# Side-chain changes in a minibinder against Erysipelothrix dihydrofolate reductase

Target sequence: MITCIAAMNQYGTIGRDGVMPWHSSEDLKHFKSYTMGKDLCMGRVTYEGLPQKLRGRNIHVITTDTTYPNSIQDINAFFKTYKNSEKECVVCGGGTIYELLLPICDKLVLSFIKDNDVIGDTYFPSFSINEFRIKEMREFKEYNLVIYERVI

Starting binder sequence: MDKKVPVRVDGEVVLVSKKELIDIMKETGVLAPDFDSDENYSDETIKLLVNLAKRDGNEEVLEKIKKR

The two are predicted to dock like this:
């Protein structure tokens, strides 16, 4: 199973000048809880911005830099092991990585941050109801959780 | 009990029933058929659902909302 996890505002803004333009302790807690014990996949910028306390995760980095010890060099071969498998790989961004991997994701776990209207420079990629539909939605104080499943 | 909320669709303000919105979204495929409805969703959460329909380009949902 291949899952995208992302946080954004109502416009789909995920970043501005390389950073998230909001702060939500509820969403950070959700991210830490969801990713615990799982394989993660991300770009270099996202990896370098991670808190150092992400114990209990196996992190893989998509980068052209072959000196990176945990790099993914063959995306198709890497993600083949997660297709038709109960094992989950969680795609954690950034925007270029979401755009690259969205076509192969089975599930989207999206947080919509409340009370944020920032116009950013990085957005979560567009998708259609022919690709994903909303399976579940939950309200929290700081964000809404929306879980999408791929339409078969 | 089916409270209507004001939402902006294509620059117009439309009053929409929470129950009717969820029914439309299941019918058009925006929501899964087994989506667990919470009739107590806040007005802000209903506005989020409408904005998601706009972003996803679902014209059928928007048309059905306007026809009300």

The site on the reductase centres on a strand running through Arg133 to Glu139, with Phe112, Asn144 and the loop residues Gln10 and Ile129 also involved. The 68-residue binder meets it with a long loop and helix 2. Every structure and binding outcome described here is a computed prediction, not a measurement. All changes are in the binder, and each trial is compared with the running best, initially the starting design.

## Trial 1: p.Leu31Tyr

Tyrosine at loop position 31 leaves predicted binding about the same. Leucine packs against target Ile134, whereas tyrosine meets Glu136 and forms backbone hydrogen bonds with Lys135 and Met137. The pose shifts, apparently trading one set of contacts for a comparable one. The change is not kept.

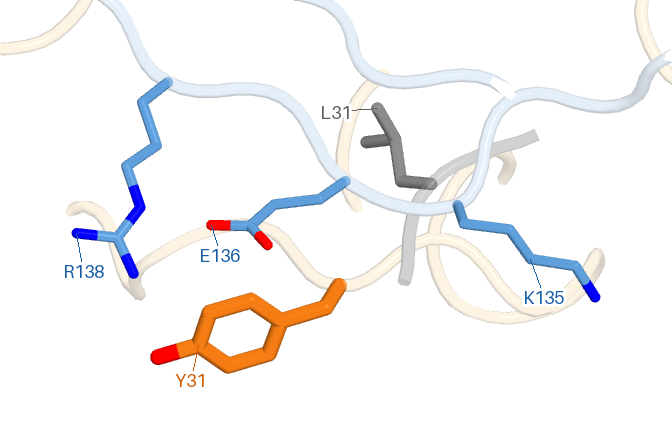
p.Leu31Tyr near target Lys135, Glu136 and Arg138, with the old binder overlaid on the new pose (old side chain gray, new orange, target residues blue). Throughout, dashed lines are the polar contacts of just the one model drawn; the description keeps to bonds found in a majority of the models.

## Trial 2: p.Ser42Pro + p.Asn58Gln

These loop changes weaken predicted binding. Ser42 hydrogen-bonds to target Glu139 through backbone and side chain, but proline has neither an amide hydrogen nor a hydroxyl and merely rests against it. Binder Thr45 also loses its hydrogen bonds. These losses may outweigh Gln58's closer contact with target Ile129.

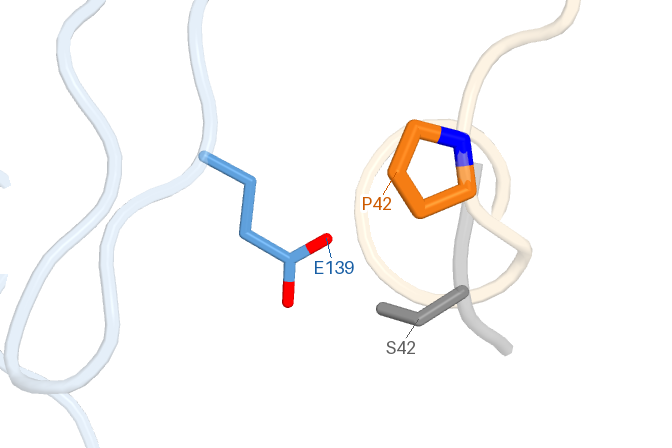
p.Ser42Pro beside target Glu139.

## Trial 3: p.Phe35Asp

With aspartate at loop position 35, predicted binding is much weaker and no reliable pose emerges. The phenylalanine ring lies across target Ile134 through Met137, a partly nonpolar surface that a short, charged side chain probably cannot cover.

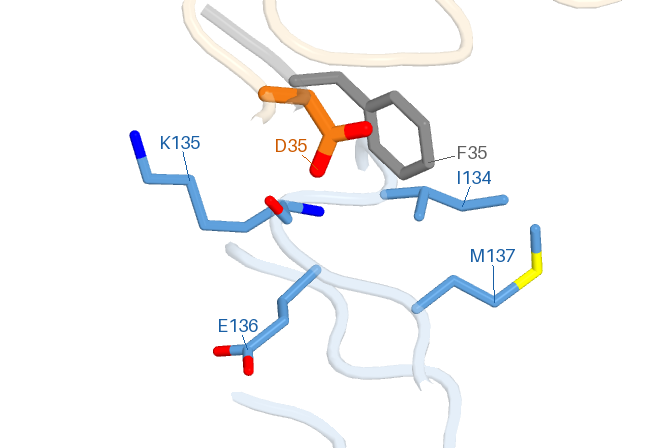
p.Phe35Asp with target Ile134, Lys135, Glu136 and Met137.

## Trial 4: p.Thr45Tyr + p.Leu49Val

This helix 2 pair makes predicted binding much weaker. Both positions still touch target Met137, but Tyr45 lacks threonine's hydrogen bonds to target Glu139 and Asn144, and binder Tyr41 loses contact with Met137. Crowding by the new ring or the shorter reach of valine could be responsible.

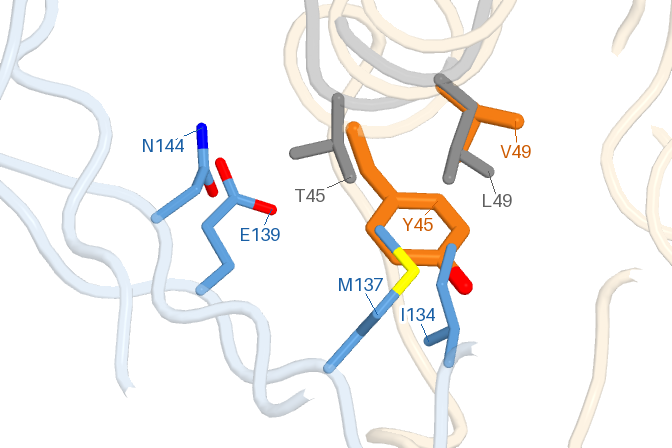
p.Thr45Tyr + p.Leu49Val with target Ile134, Met137, Glu139 and Asn144.

## Trial 5: p.Leu31Ile + p.Phe35His

Predicted binding is weaker with these loop changes. Ile31 keeps leucine's contact with target Ile134. His35 touches target Glu136 and hydrogen-bonds to the Lys135 backbone, but gives up phenylalanine's packing on Ile134 and Met137, which seems the likelier cost.

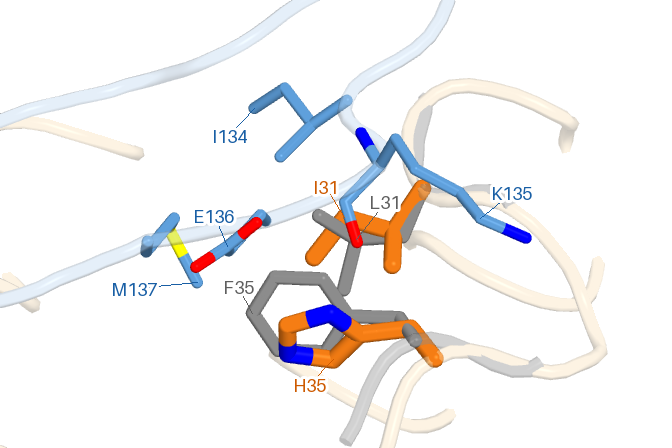
p.Leu31Ile + p.Phe35His with target Ile134 through Met137.

## Trial 6: p.Thr45Ala + p.Glu59Gln

Together these changes strengthen predicted binding and become the running best. Ala45 gives up threonine's hydrogen bonds but sits against target Met137 and Glu139, while binder Leu49 gains contact with target Ile134. A small, helix-favoring residue may let helix 2 settle closer. Position 59, in helix 3, makes no lasting target contact either way, although removing its charge could contribute.

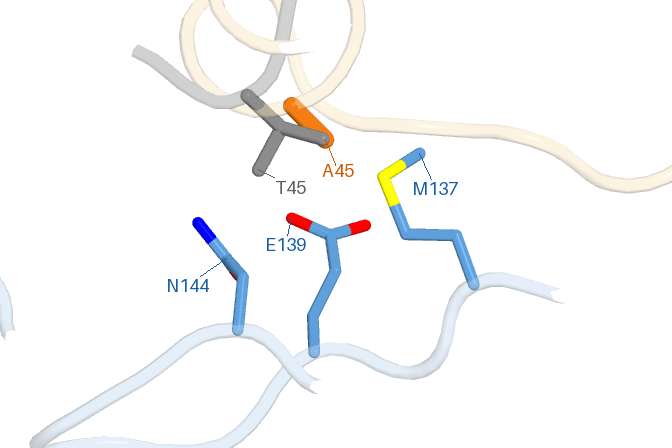
p.Thr45Ala with target Met137, Glu139 and Asn144.

## Trial 7: p.Asp34Ala + p.Leu49Ser

Much weaker predicted binding follows this pair, and the binder cannot be placed with confidence. The loop loses Asp34's salt bridge to target Lys135, and helix 2 loses the leucine that covers target Ile134 and Met137. Either loss could matter.

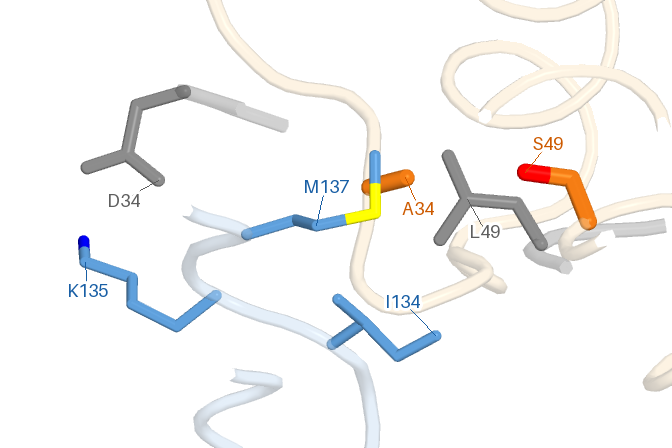
p.Asp34Ala + p.Leu49Ser, overlaid on the earlier pose, with target Ile134, Lys135 and Met137.

## Trial 8: p.Leu48Met + p.Leu49His

Changing both helix 2 leucines leaves predicted binding much weaker. Met48 keeps target Phe112 and Asn144 and adds Met137 and Val146. His49 retains Met137 but loses Ile134, and binder Ala45 loses its contacts. A polar ring may suit this nonpolar patch poorly, though methionine's share is unknown.

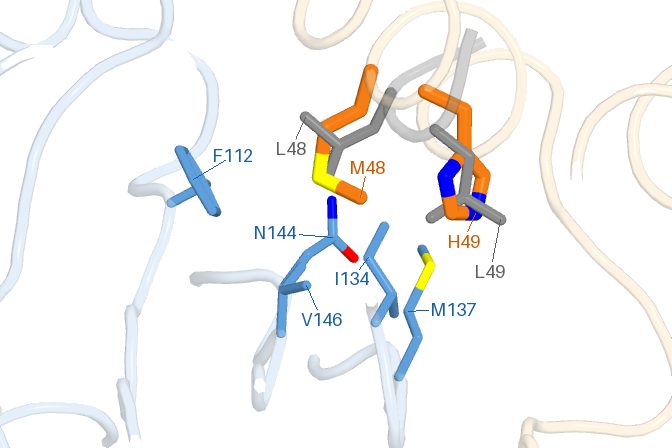
p.Leu48Met + p.Leu49His with target Phe112, Ile134, Met137, Asn144 and Val146.

## Trial 9: p.Leu52Ile

Isoleucine at position 52 of helix 2 makes little difference to predicted binding. It exchanges target Phe112 and Val146 for Ile134, which binder Leu49 stops touching. One hydrophobic arrangement seems as good as the other, and the running best stands.

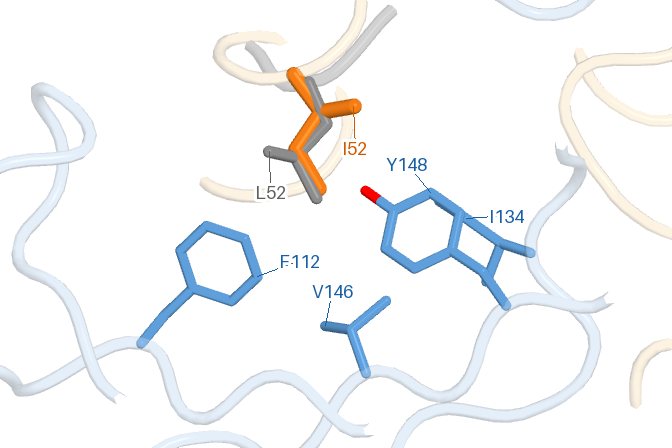
p.Leu52Ile with target Phe112, Ile134, Val146 and Tyr148.

## Trial 10: p.Leu31Tyr + p.Leu48Trp

With both aromatic changes, predicted binding is much weaker and the pose is uncertain. Tyr31 alone was tolerated in the starting design, so suspicion falls on Trp48. It may be too bulky for the space leucine fills against target Phe112 and Asn144.

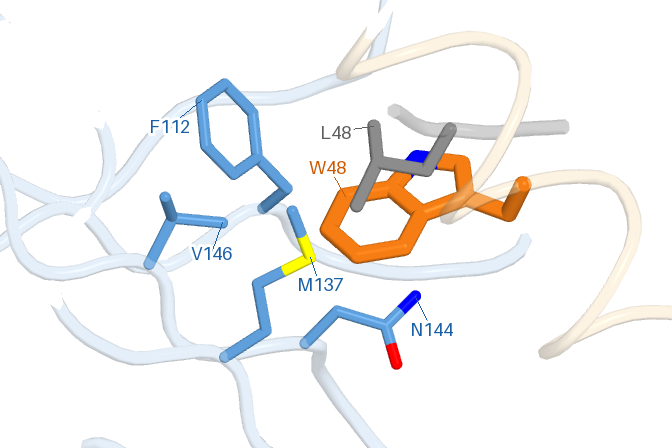
p.Leu48Trp with target Phe112, Met137, Asn144 and Val146.

## Trial 11: p.Ala32Val + p.Ala45Leu

Enlarging these alanines sharply weakens predicted binding, leaving no dependable pose. Loop residue Ala32 lies against target Arg133 and Lys135 and shares a backbone hydrogen bond with Ile134, while Ala45 faces target Met137 and Glu139. Branched side chains could crowd either spot.

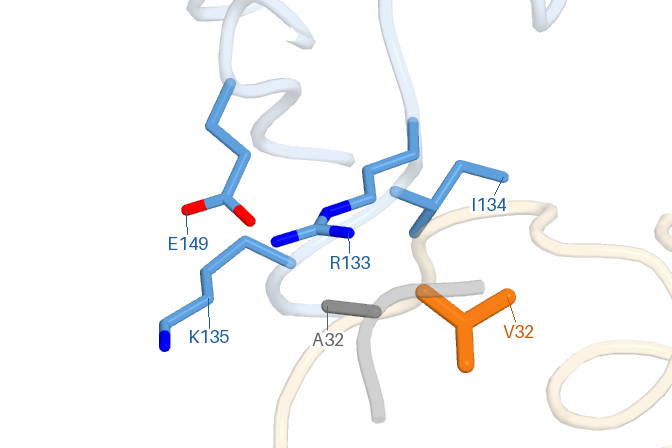
p.Ala32Val, overlaid on the earlier pose, with target Arg133, Ile134, Lys135 and Glu149.

## Trial 12: p.Phe35Gln

Glutamine at position 35 gives much weaker predicted binding and no convincing placement. Since it is uncharged, aspartate's charge is unlikely to be the whole explanation for trial 3. All the replacements tried suggest that target Ile134 and Met137 prefer a nonpolar ring.

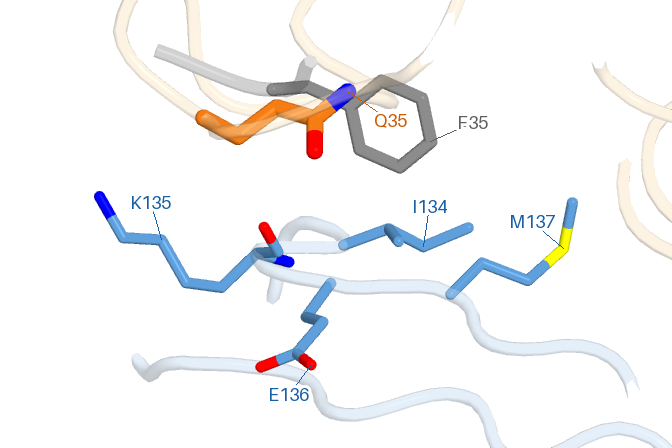
p.Phe35Gln with target Ile134 through Met137.

## Trial 13: p.Asp56Met

Methionine at position 56 of helix 2 yields stronger predicted binding and is carried forward. Aspartate only grazes target Phe127 and Ile129. Methionine packs against both, reaches Ser128 and Tyr148, and forms a backbone hydrogen bond with Ile129. Binder Leu52 and Asn58 also gain contacts. A flexible, nonpolar chain appears to fill a hydrophobic patch that the carboxylate left unused.

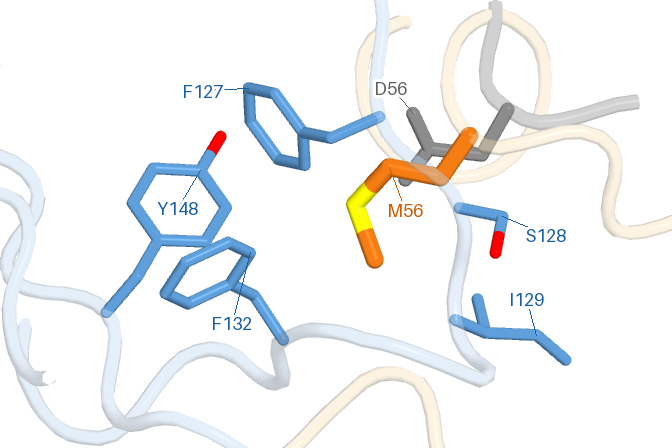
p.Asp56Met with target Phe127, Ser128, Ile129, Phe132 and Tyr148.

## Trial 14: p.Tyr41Trp + p.Asn58Ala

Predicted binding is stronger with these loop changes, which join the running best. The partners stay the same: target Met137 for position 41 and Ile129 for position 58. Both new residues are less polar, which may suit those side chains. Elsewhere, binder Asp36 gains a backbone hydrogen bond with target Lys135, but like-charge contacts both appear and disappear, so no single cause stands out.

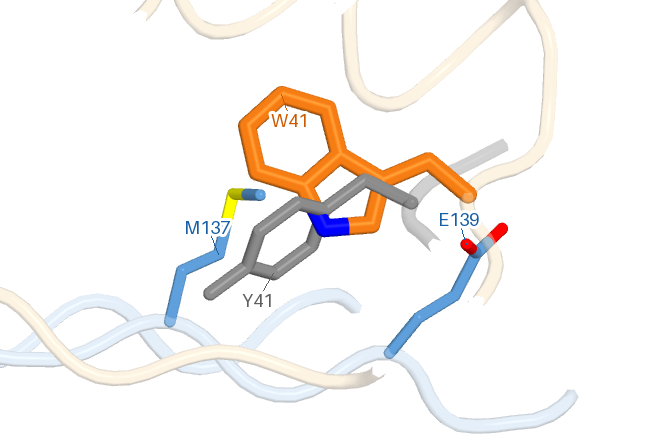
p.Tyr41Trp with target Met137 and Glu139.

## Trial 15: p.Ala32Met + p.Ala58Gly

This combination gives weaker predicted binding. Met32 keeps its backbone hydrogen bond and extends its packing to target Ile134 and Glu149, while Gly58 loses hold of target Ile129. The lost methyl contact, a looser loop or the bulk at position 32 could each offset the added packing.

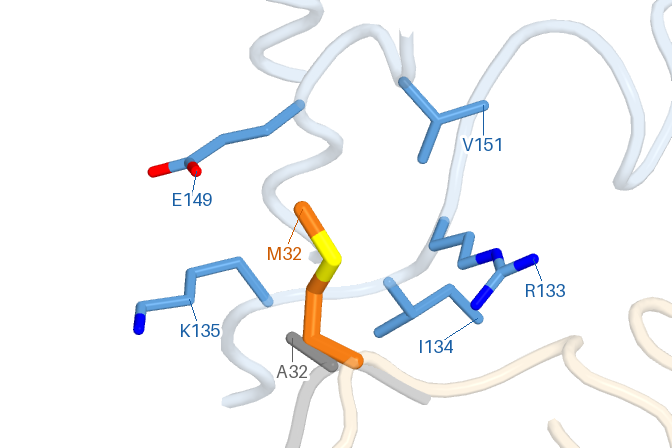
p.Ala32Met with target Arg133, Ile134, Lys135 and Glu149.

## Trial 16: p.Val30Ala + p.Leu48His

These changes leave predicted binding essentially level and are not kept. Ala30, in the loop, preserves the backbone hydrogen bond to target Ile134 and touches Ile129. His48 retains leucine's partners, adds target Met137 and hydrogen-bonds to Asn144. Lost contacts, including binder Trp41 with target Met137 and binder Met56 with target Phe127, may cancel these gains.

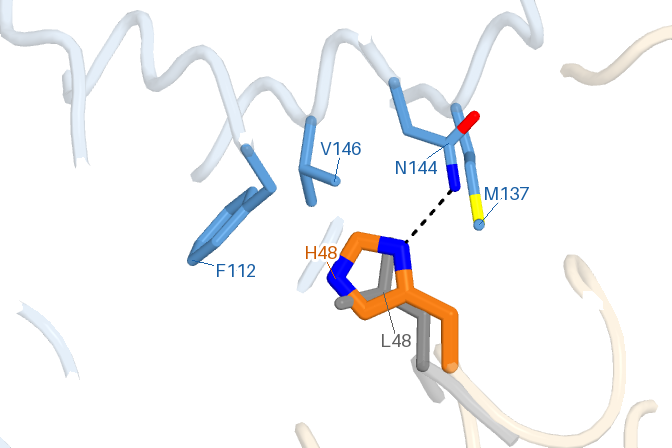
p.Leu48His with target Phe112, Met137, Asn144 and Val146.

## Trial 17: p.Val30Arg + p.Ala32Ser

Arginine and serine at these loop positions weaken predicted binding. Both keep their backbone bonds to target Ile134. Arg30 adds a hydrogen bond to the target Ile129 backbone, and Ser32 adds one to Glu149 while losing Arg133. However, binder Asn51 and Arg55 lose their bonds to the backbone of target Gln10 and Tyr11, suggesting that helix 2 sits less well.

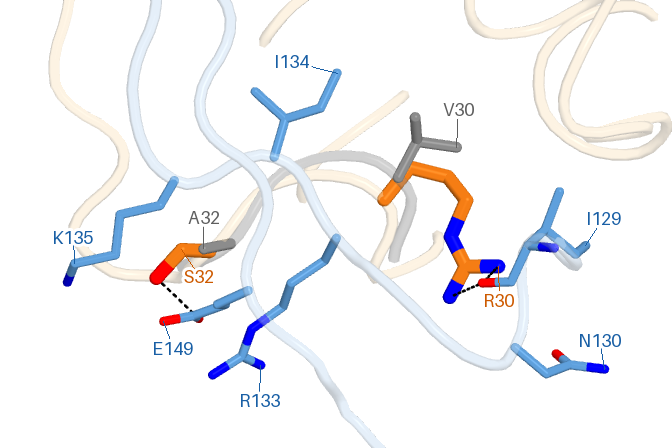
p.Val30Arg + p.Ala32Ser with target Ile129, Arg133, Ile134, Lys135 and Glu149.

## Final design

The overall best is the design from trial 14, carrying p.Tyr41Trp + p.Thr45Ala + p.Asp56Met + p.Asn58Ala + p.Glu59Gln. Its predicted binding is much stronger than that of the starting design, and its interface is modelled with confidence.

Final binder sequence: MDKKVPVRVDGEVVLVSKKELIDIMKETGVLAPDFDSDENWSDEAIKLLVNLAKRMGAQEVLEKIKKR

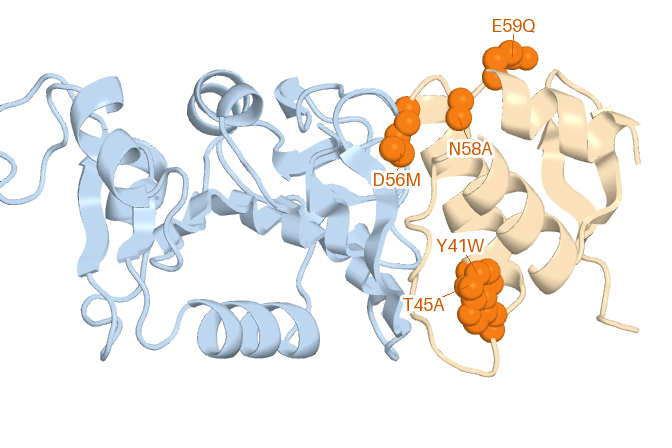
The final complex, with the target pale blue, the binder pale orange and side chains that differ from the start as orange spheres.

## What the target wants from a binder

The predictions favor a loop that hydrogen-bonds through its backbone to target Ile134, Lys135 and Met137, with hydrophobic side chains covering the neighbouring surface. Single changes give the clearest support to binder Phe35, over target Ile134 and Met137, and to binder Met56, against target Phe127, Ile129 and Tyr148. Binder position 52 accepts leucine or isoleucine.

Paired changes, which are less conclusive, favor alanine at binder positions 32, 45 and 58, tryptophan at 41, leucine at 49 and a medium-sized residue at 48. The favored designs also keep polar contacts from binder Asp34 to target Lys135 and from binder Ser42 to target Glu139, along with bonds from binder Asn51 and Arg55 to the backbone of target Gln10 and Tyr11.

The predictions argue against polar residues at binder position 35 and, more tentatively, against smaller or polar residues at 49, bulk at 32 or 45, tryptophan at 48 and proline at 42. Extra contacts at one position do not guarantee stronger predicted binding when others are lost elsewhere.